Interviewer: A phenylalanine on a strand of the target, a DUF4369 domain-containing protein from Flammeovirgaceae, meets two helices of our 68-residue minibinder.

The target is: MKKFLLLFSLLIPLLGFSQEIQEDEITKTELLLELNSKLYYFHRVNGVISCSNDGKMVLNGVVIDLLNSEIGYQTSEDGQDHFIYFMTTDNSESYTFTHEGEVLFKTNNVLHPIKNQEQAVELVILFNFLKGFYTVN

The starting binder is: DEMIDFEEFKDIFEYAFGGKPPRIVERFKPEFDELGKDNDGKLSIEEAIELYKNRQKTILESQQQQQQ

Predicted starting complex, target first:
């Protein structure tokens, strides 16, 4: 937390040197920080989201290809449970579930419980915005 | 050697439960116990993976039917 503020202070002089090239990278970094903060508060997820330059996101030991993902939210039939979901768009089993550093299995969907629907919707918006950084334009 | 009890199941699939959400954990236990009743309350790792995957698929499919 304080270390992140120190890192931003050190980056400001460098931004004046390469501002135009690094604006998207700064925005993506701020988005990842926001996602990590909200996942912690919304459900106490202990994992830190990381995302490679090719759109492979690690979330709680699951490797998710954002470009091959439909991202949405869902509420259970009884209305008591709320989720965000990732689902492969081509039905491939490309999401890699790991345990203790080893691949346990692969799957085509991931559901992550969230405390309420409003929080789930907010996360979906943010994850789709993150996906947009990797979409070819 | 590959048989796991419910506590080991929870440790392996912890992220699916979002840390320790009691309601979701409780929903897995009846199905886990029913499937394991003939094996001292335990499942193989393959059975546990199948239980997890099938329940997640059922959750996704049931909302699509009811909201449409």

How do they fit together?

Designer: That residue, target F105, lies against binder F13, I49, Y52 and K53. Binder L60 rests on target Y85, N109 and L111, while arginines in helix 2 pair with target aspartates. All structures and binding changes here are computed predictions, not observations. Each variant is made from, and compared with, the best design so far, the incumbent.

Interviewer: What does A16P+L60H do?

Designer: It is predicted to impair binding. Binder A16 only grazes the target, while L60 adds a backbone hydrogen bond to target Q74 to its packing. The variant has no reliable placement, so I can only infer that proline disturbs helix 1 or histidine suits leucine's site poorly.

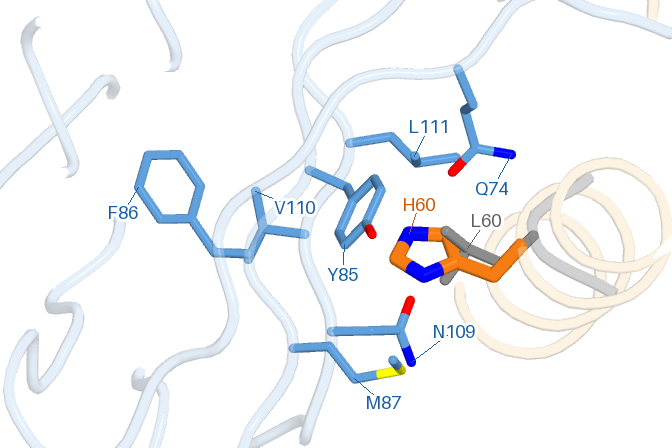
L60H near target Q74, Y85, N109 and L111, with the old side chain gray, the new orange and target residues blue. Dashes in these pictures mark polar contacts in a single prediction; the text follows the consensus of the predictions, so the two can differ.

Interviewer: And F17M+K20W?

Designer: The modelled interaction gets stronger, making this the incumbent. Binder residue 17 trades a backbone hydrogen bond to target H43 for packing against P113, while loop position 20 has no persistent contact either way. New hydrogen bonds to target H99 and H112 and a salt bridge to D78 suggest better seating, though neither mutation can take sole credit.

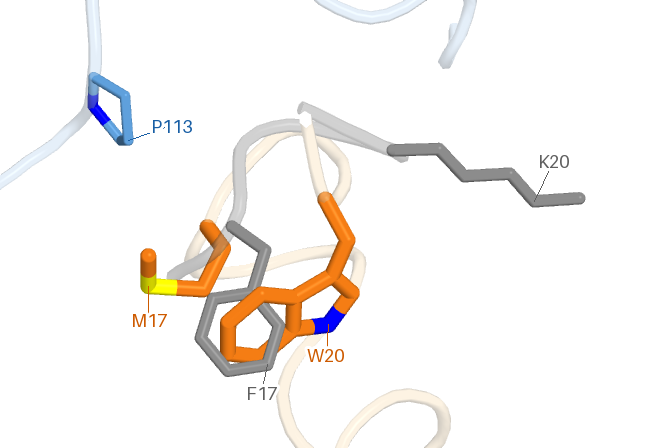
F17M+K20W with target P113.

Interviewer: What about Q64M alone?

Designer: It is predicted to improve binding and is carried forward. Just beyond helix 3, methionine brushes target Q74 and M87, where glutamine has no lasting contact. Extra nonpolar contact may help, but hydrogen bonds to target H99 and L111 disappear, so the explanation is incomplete.

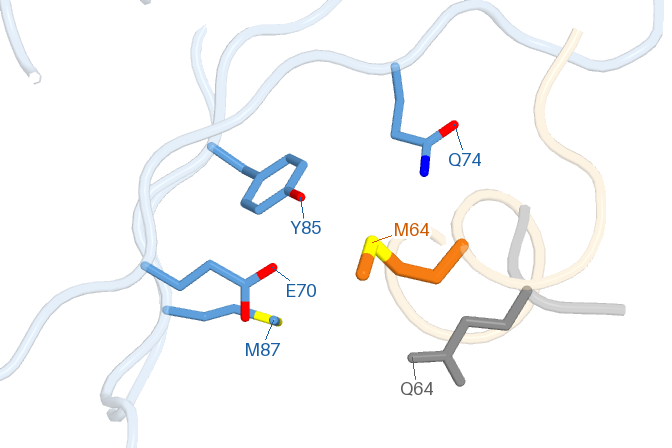
Q64M with target Q74, Y85 and M87.

Interviewer: How does I24M+M64L fare?

Designer: Predicted binding is about level, so the incumbent stays. In helix 2, M24 keeps target F83 and P113 and adds D81, while binder L64 settles against target Q74, Y85 and M87. Binder M17 and P21 lose target P113, however, perhaps cancelling those gains.

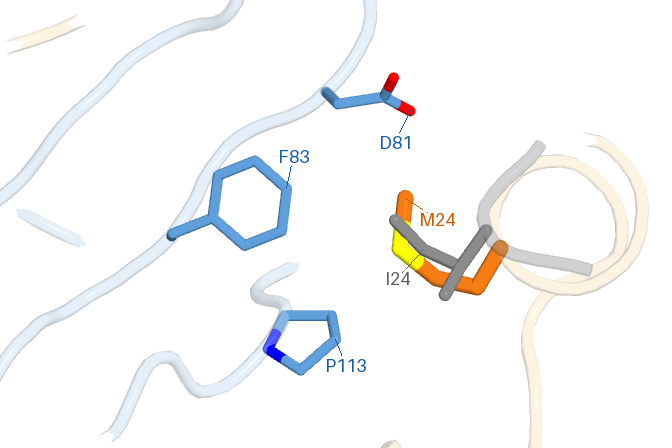
I24M with target D81, F83 and P113.

Interviewer: What happens with R27Q+I49E+Q67I?

Designer: The modelled interaction weakens. Neutral Q27 cannot keep arginine's salt bridge to target D81, and E49 in helix 3 retains target F105 but loses L104. The binder's tail sheds only faint contacts. Both the missing charge pair and a carboxylate beside hydrophobic residues are plausible costs.

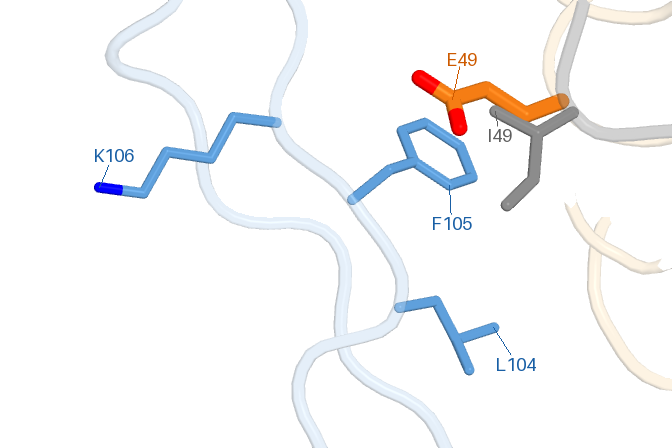
I49E with target L104, F105 and K106.

Interviewer: And F13V+L60T+Q67Y?

Designer: Predicted binding is greatly impaired, and the variant cannot be placed reliably. In the incumbent, F13 covers target F97 and F105, L60 fits among target Y85, M87, N109 and L111, and Q67 is peripheral. Smaller valine and threonine may leave both patches underfilled.

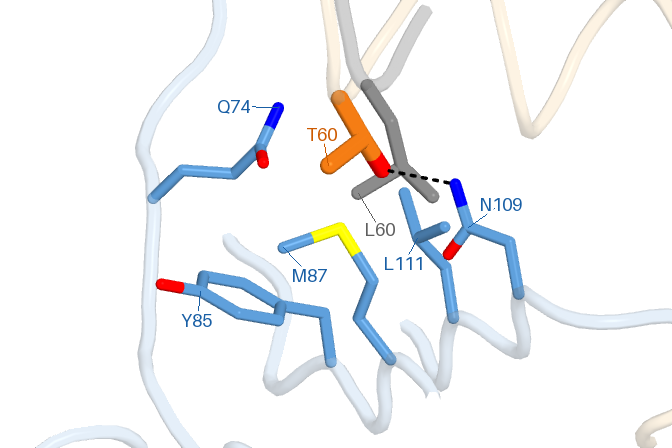
L60T with target Y85, M87, N109 and L111.

Interviewer: What of F13Y+L60I?

Designer: The modelled interaction gets much weaker, again without a dependable structure. Tyrosine adds a hydroxyl where phenylalanine meets the target's aromatic rings, and isoleucine branches closer to the backbone than leucine. At least one site may need a precise fit.

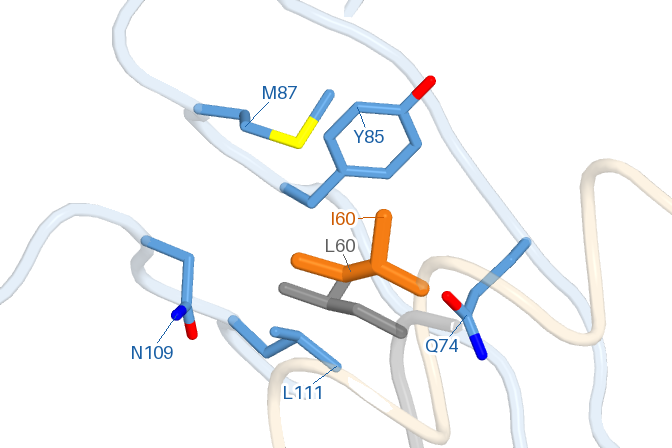
L60I with target Y85, M87, N109 and L111.

Interviewer: How about Y52F+K53L?

Designer: This pair is predicted to impair binding severely. Both helix 3 positions still touch target F105, but residue 52 loses target F97. Leucine also gives up lysine's salt bridge to target E93, hydrogen bond to the K106 backbone and contact with T107. The polar tips seem useful around this hydrophobic patch, though their effects aren't separated.

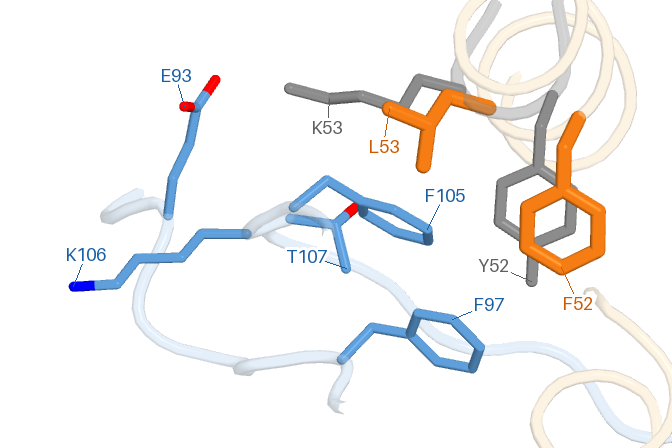
Y52F+K53L with target E93, F97, F105 and K106.

Interviewer: What does I49L+Q66M give?

Designer: A far weaker modelled interaction, with no trustworthy arrangement of the complex. Binder I49 normally leans on target L104 and F105, whereas Q66 merely skims target E77. That makes the altered branching at 49 my suspect, without proving it.

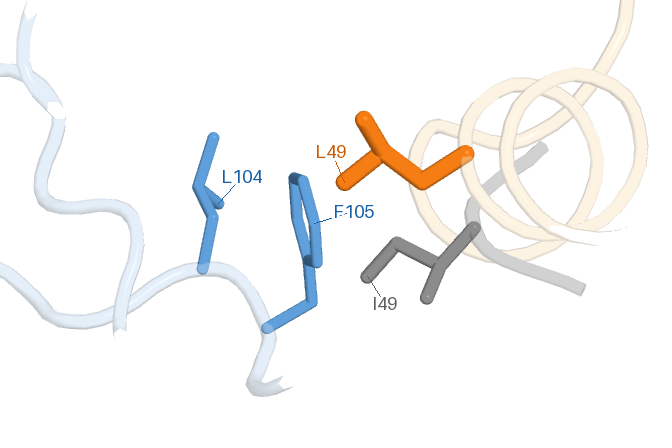
I49L with target L104 and F105.

Interviewer: And Y15F+M17F+G36A?

Designer: Predicted binding gets weaker. Binder residue 15 loses its backbone hydrogen bond and close packing with target N60. Residue 17 exchanges target P113 for a backbone hydrogen bond to H112, and binder position 36 stays off the interface. The helix 1 mutations are therefore the likelier cause.

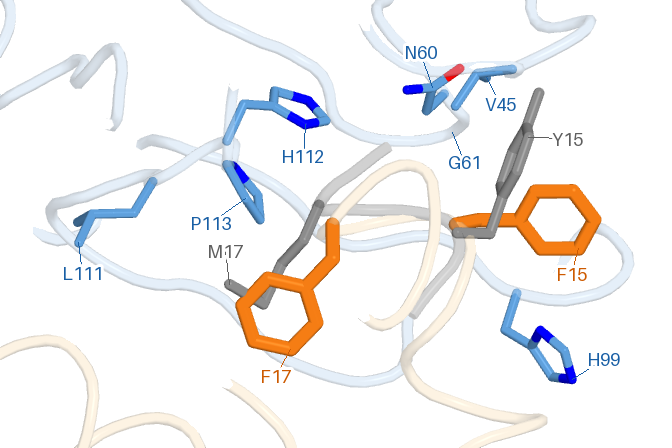
Y15F+M17F with target N60, H99, H112 and P113.

Interviewer: Where does A16H+G18Q+L60M lead?

Designer: To a large loss in predicted binding. Binder H16 gains hydrogen bonds to the target backbone at N60 and T98, and residue 18 keeps its bond to target H43. But M60 leaves leucine's whole patch and only grazes target Q74, which may outweigh the additions.

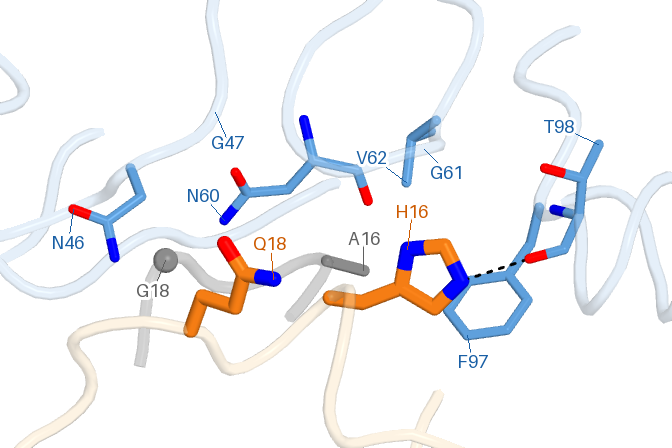
A16H+G18Q with target N60, G61, F97 and T98.

Interviewer: What about Y15H+R23A?

Designer: The modelled interaction is essentially unchanged, and the incumbent remains. Histidine still hydrogen-bonds to target N60, while alanine surrenders the salt bridges to target D78 and D81. Those bridges may be worth little, as exposed ones often are, unless histidine compensates.

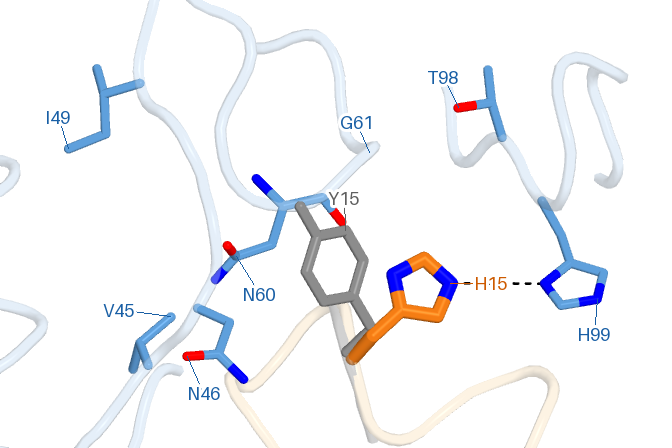
Y15H with target V45, N60 and H99.

Interviewer: And Y15P+Q56Y+Q63S?

Designer: These are predicted to impair binding sharply. Proline stays against target N60 but loses the backbone hydrogen bond, and may distort helix 1. In helix 3, Y56 keeps target L111, while the shorter S63 lets go of target Q74 and S76. The blame could be shared.

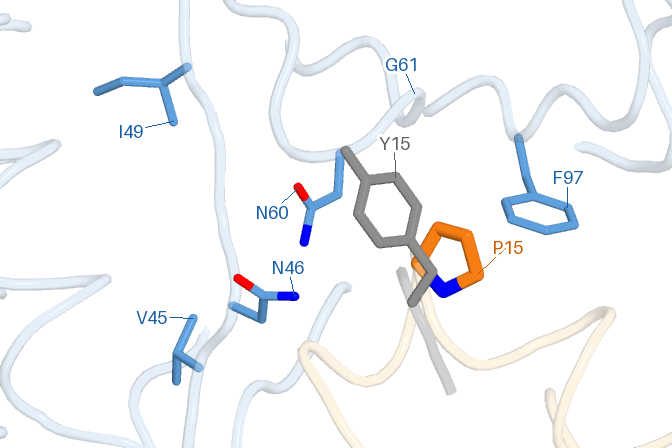
Y15P with target V45, N60 and F97.

Interviewer: What does R27S do by itself?

Designer: The modelled interaction becomes much weaker. Short, neutral serine loses the salt bridge to target D81, and helix 1 contacts with target F97, H112 and P113 go too, despite new packing by binder W20 and M64. I infer that this arginine helps position the wider interface.

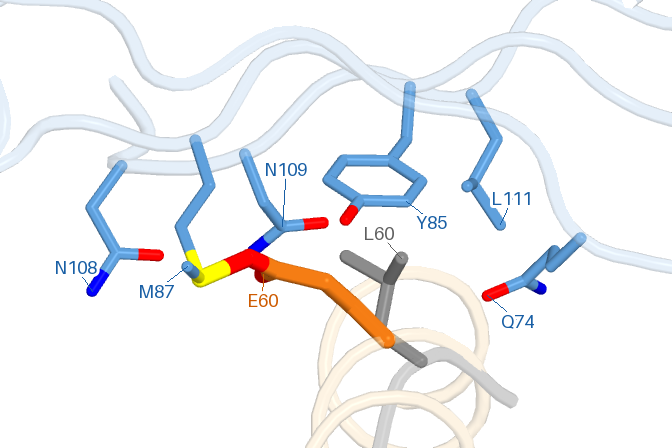
L60E with target Y85, M87, N109 and L111.

Interviewer: And G18F+I24T+Q66N?

Designer: One variant belongs ahead of both that and R27S: I12F+I49L+L60E, which greatly weakens the modelled interaction and leaves no reliable placement. It enlarges the residue against target H99, reshapes the one against L104 and F105, and brings charge to the largely nonpolar patch around target Y85 and L111. Any of these could contribute.

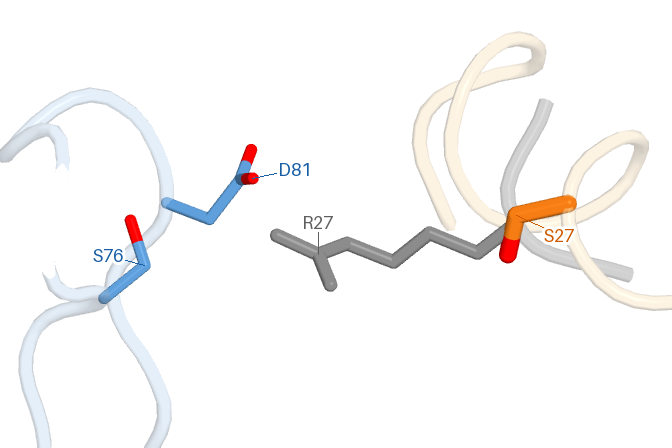
R27S with target S76 and D81.

Interviewer: Then how does G18F+I24T+Q66N fare?

Designer: It is predicted to improve binding and becomes the incumbent. In the binder's loop, F18 replaces glycine's backbone bond to target H43 with packing against V45 and N60. T24 keeps target F83 and P113 and adds a hydrogen bond to D81, while binder N66 is free. The binder shifts, bringing I12 and F13 onto target L104 and drawing Y15 off target N60, so credit belongs to the combination.

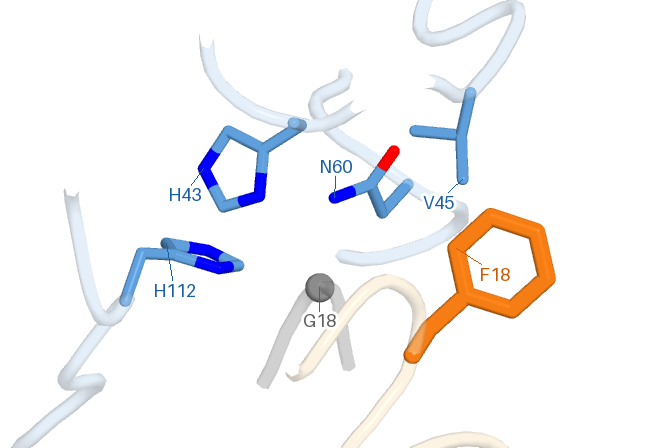
G18F with target H43, V45, N60 and H112.

Interviewer: What about Y15R+A16P?

Designer: The modelled interaction gets far weaker. R15 hydrogen-bonds to target H99, where tyrosine has only light contacts nearby, but residue 16 leaves target F97 and F105 for N60. The binder shifts, and its F13 loses target F105. Proline may reshape helix 1 at the expense of that packing.

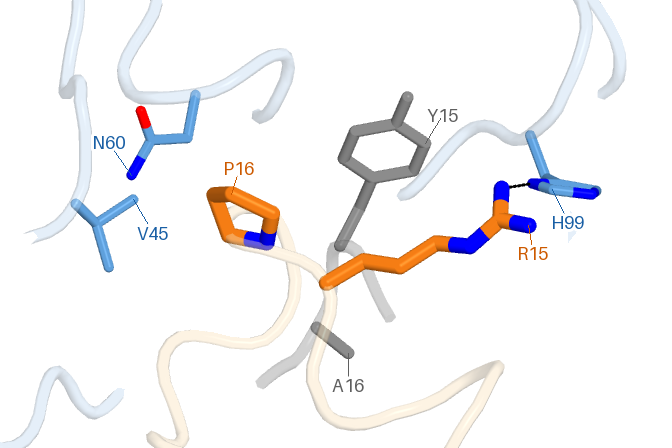
Y15R+A16P with target V45, N60 and H99, the old binder overlaid on the new pose.

Interviewer: Which design comes out best overall?

Designer: The one carrying F17M+G18F+K20W+I24T+Q64M+Q66N, with a confidently modelled interface and far stronger predicted binding than the start.

Its sequence is: DEMIDFEEFKDIFEYAMFGWPPRTVERFKPEFDELGKDNDGKLSIEEAIELYKNRQKTILESQMQNQQ

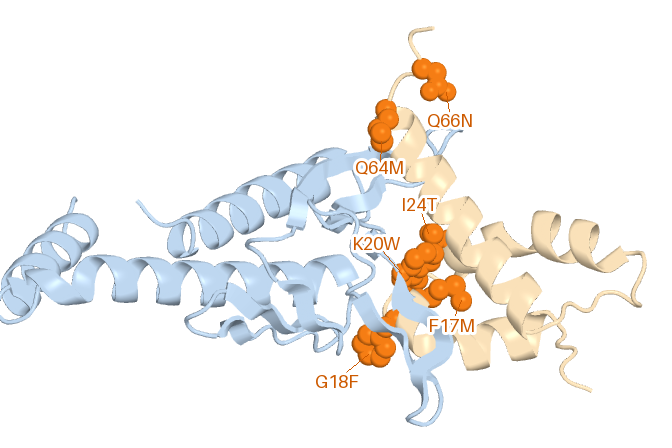
The final complex, with the target pale blue, the binder pale orange and side chains that differ from the start as orange spheres.

Interviewer: So what does this target want from a binder?

Designer: The predictions favor closely fitted hydrophobic side chains on its strands: binder I12, F13, small A16, I49 and Y52 around target L104 and F105, and binder I59 and L60 around target L111. They favor long, positive side chains at the edges, most clearly R27 facing target D81, and probably K53 reaching the target K106 backbone. An aromatic residue at binder position 18 and a small hydrogen-bonding one at 24 do well together, and methionine helps at 64.

They argue against removing R27, putting proline at binder positions 15 or 16, or stripping the polar groups from 52 and 53. Every variant replacing F13, I49 or L60 is predicted to bind more weakly, even with similar side chains, although those mutations always come with others.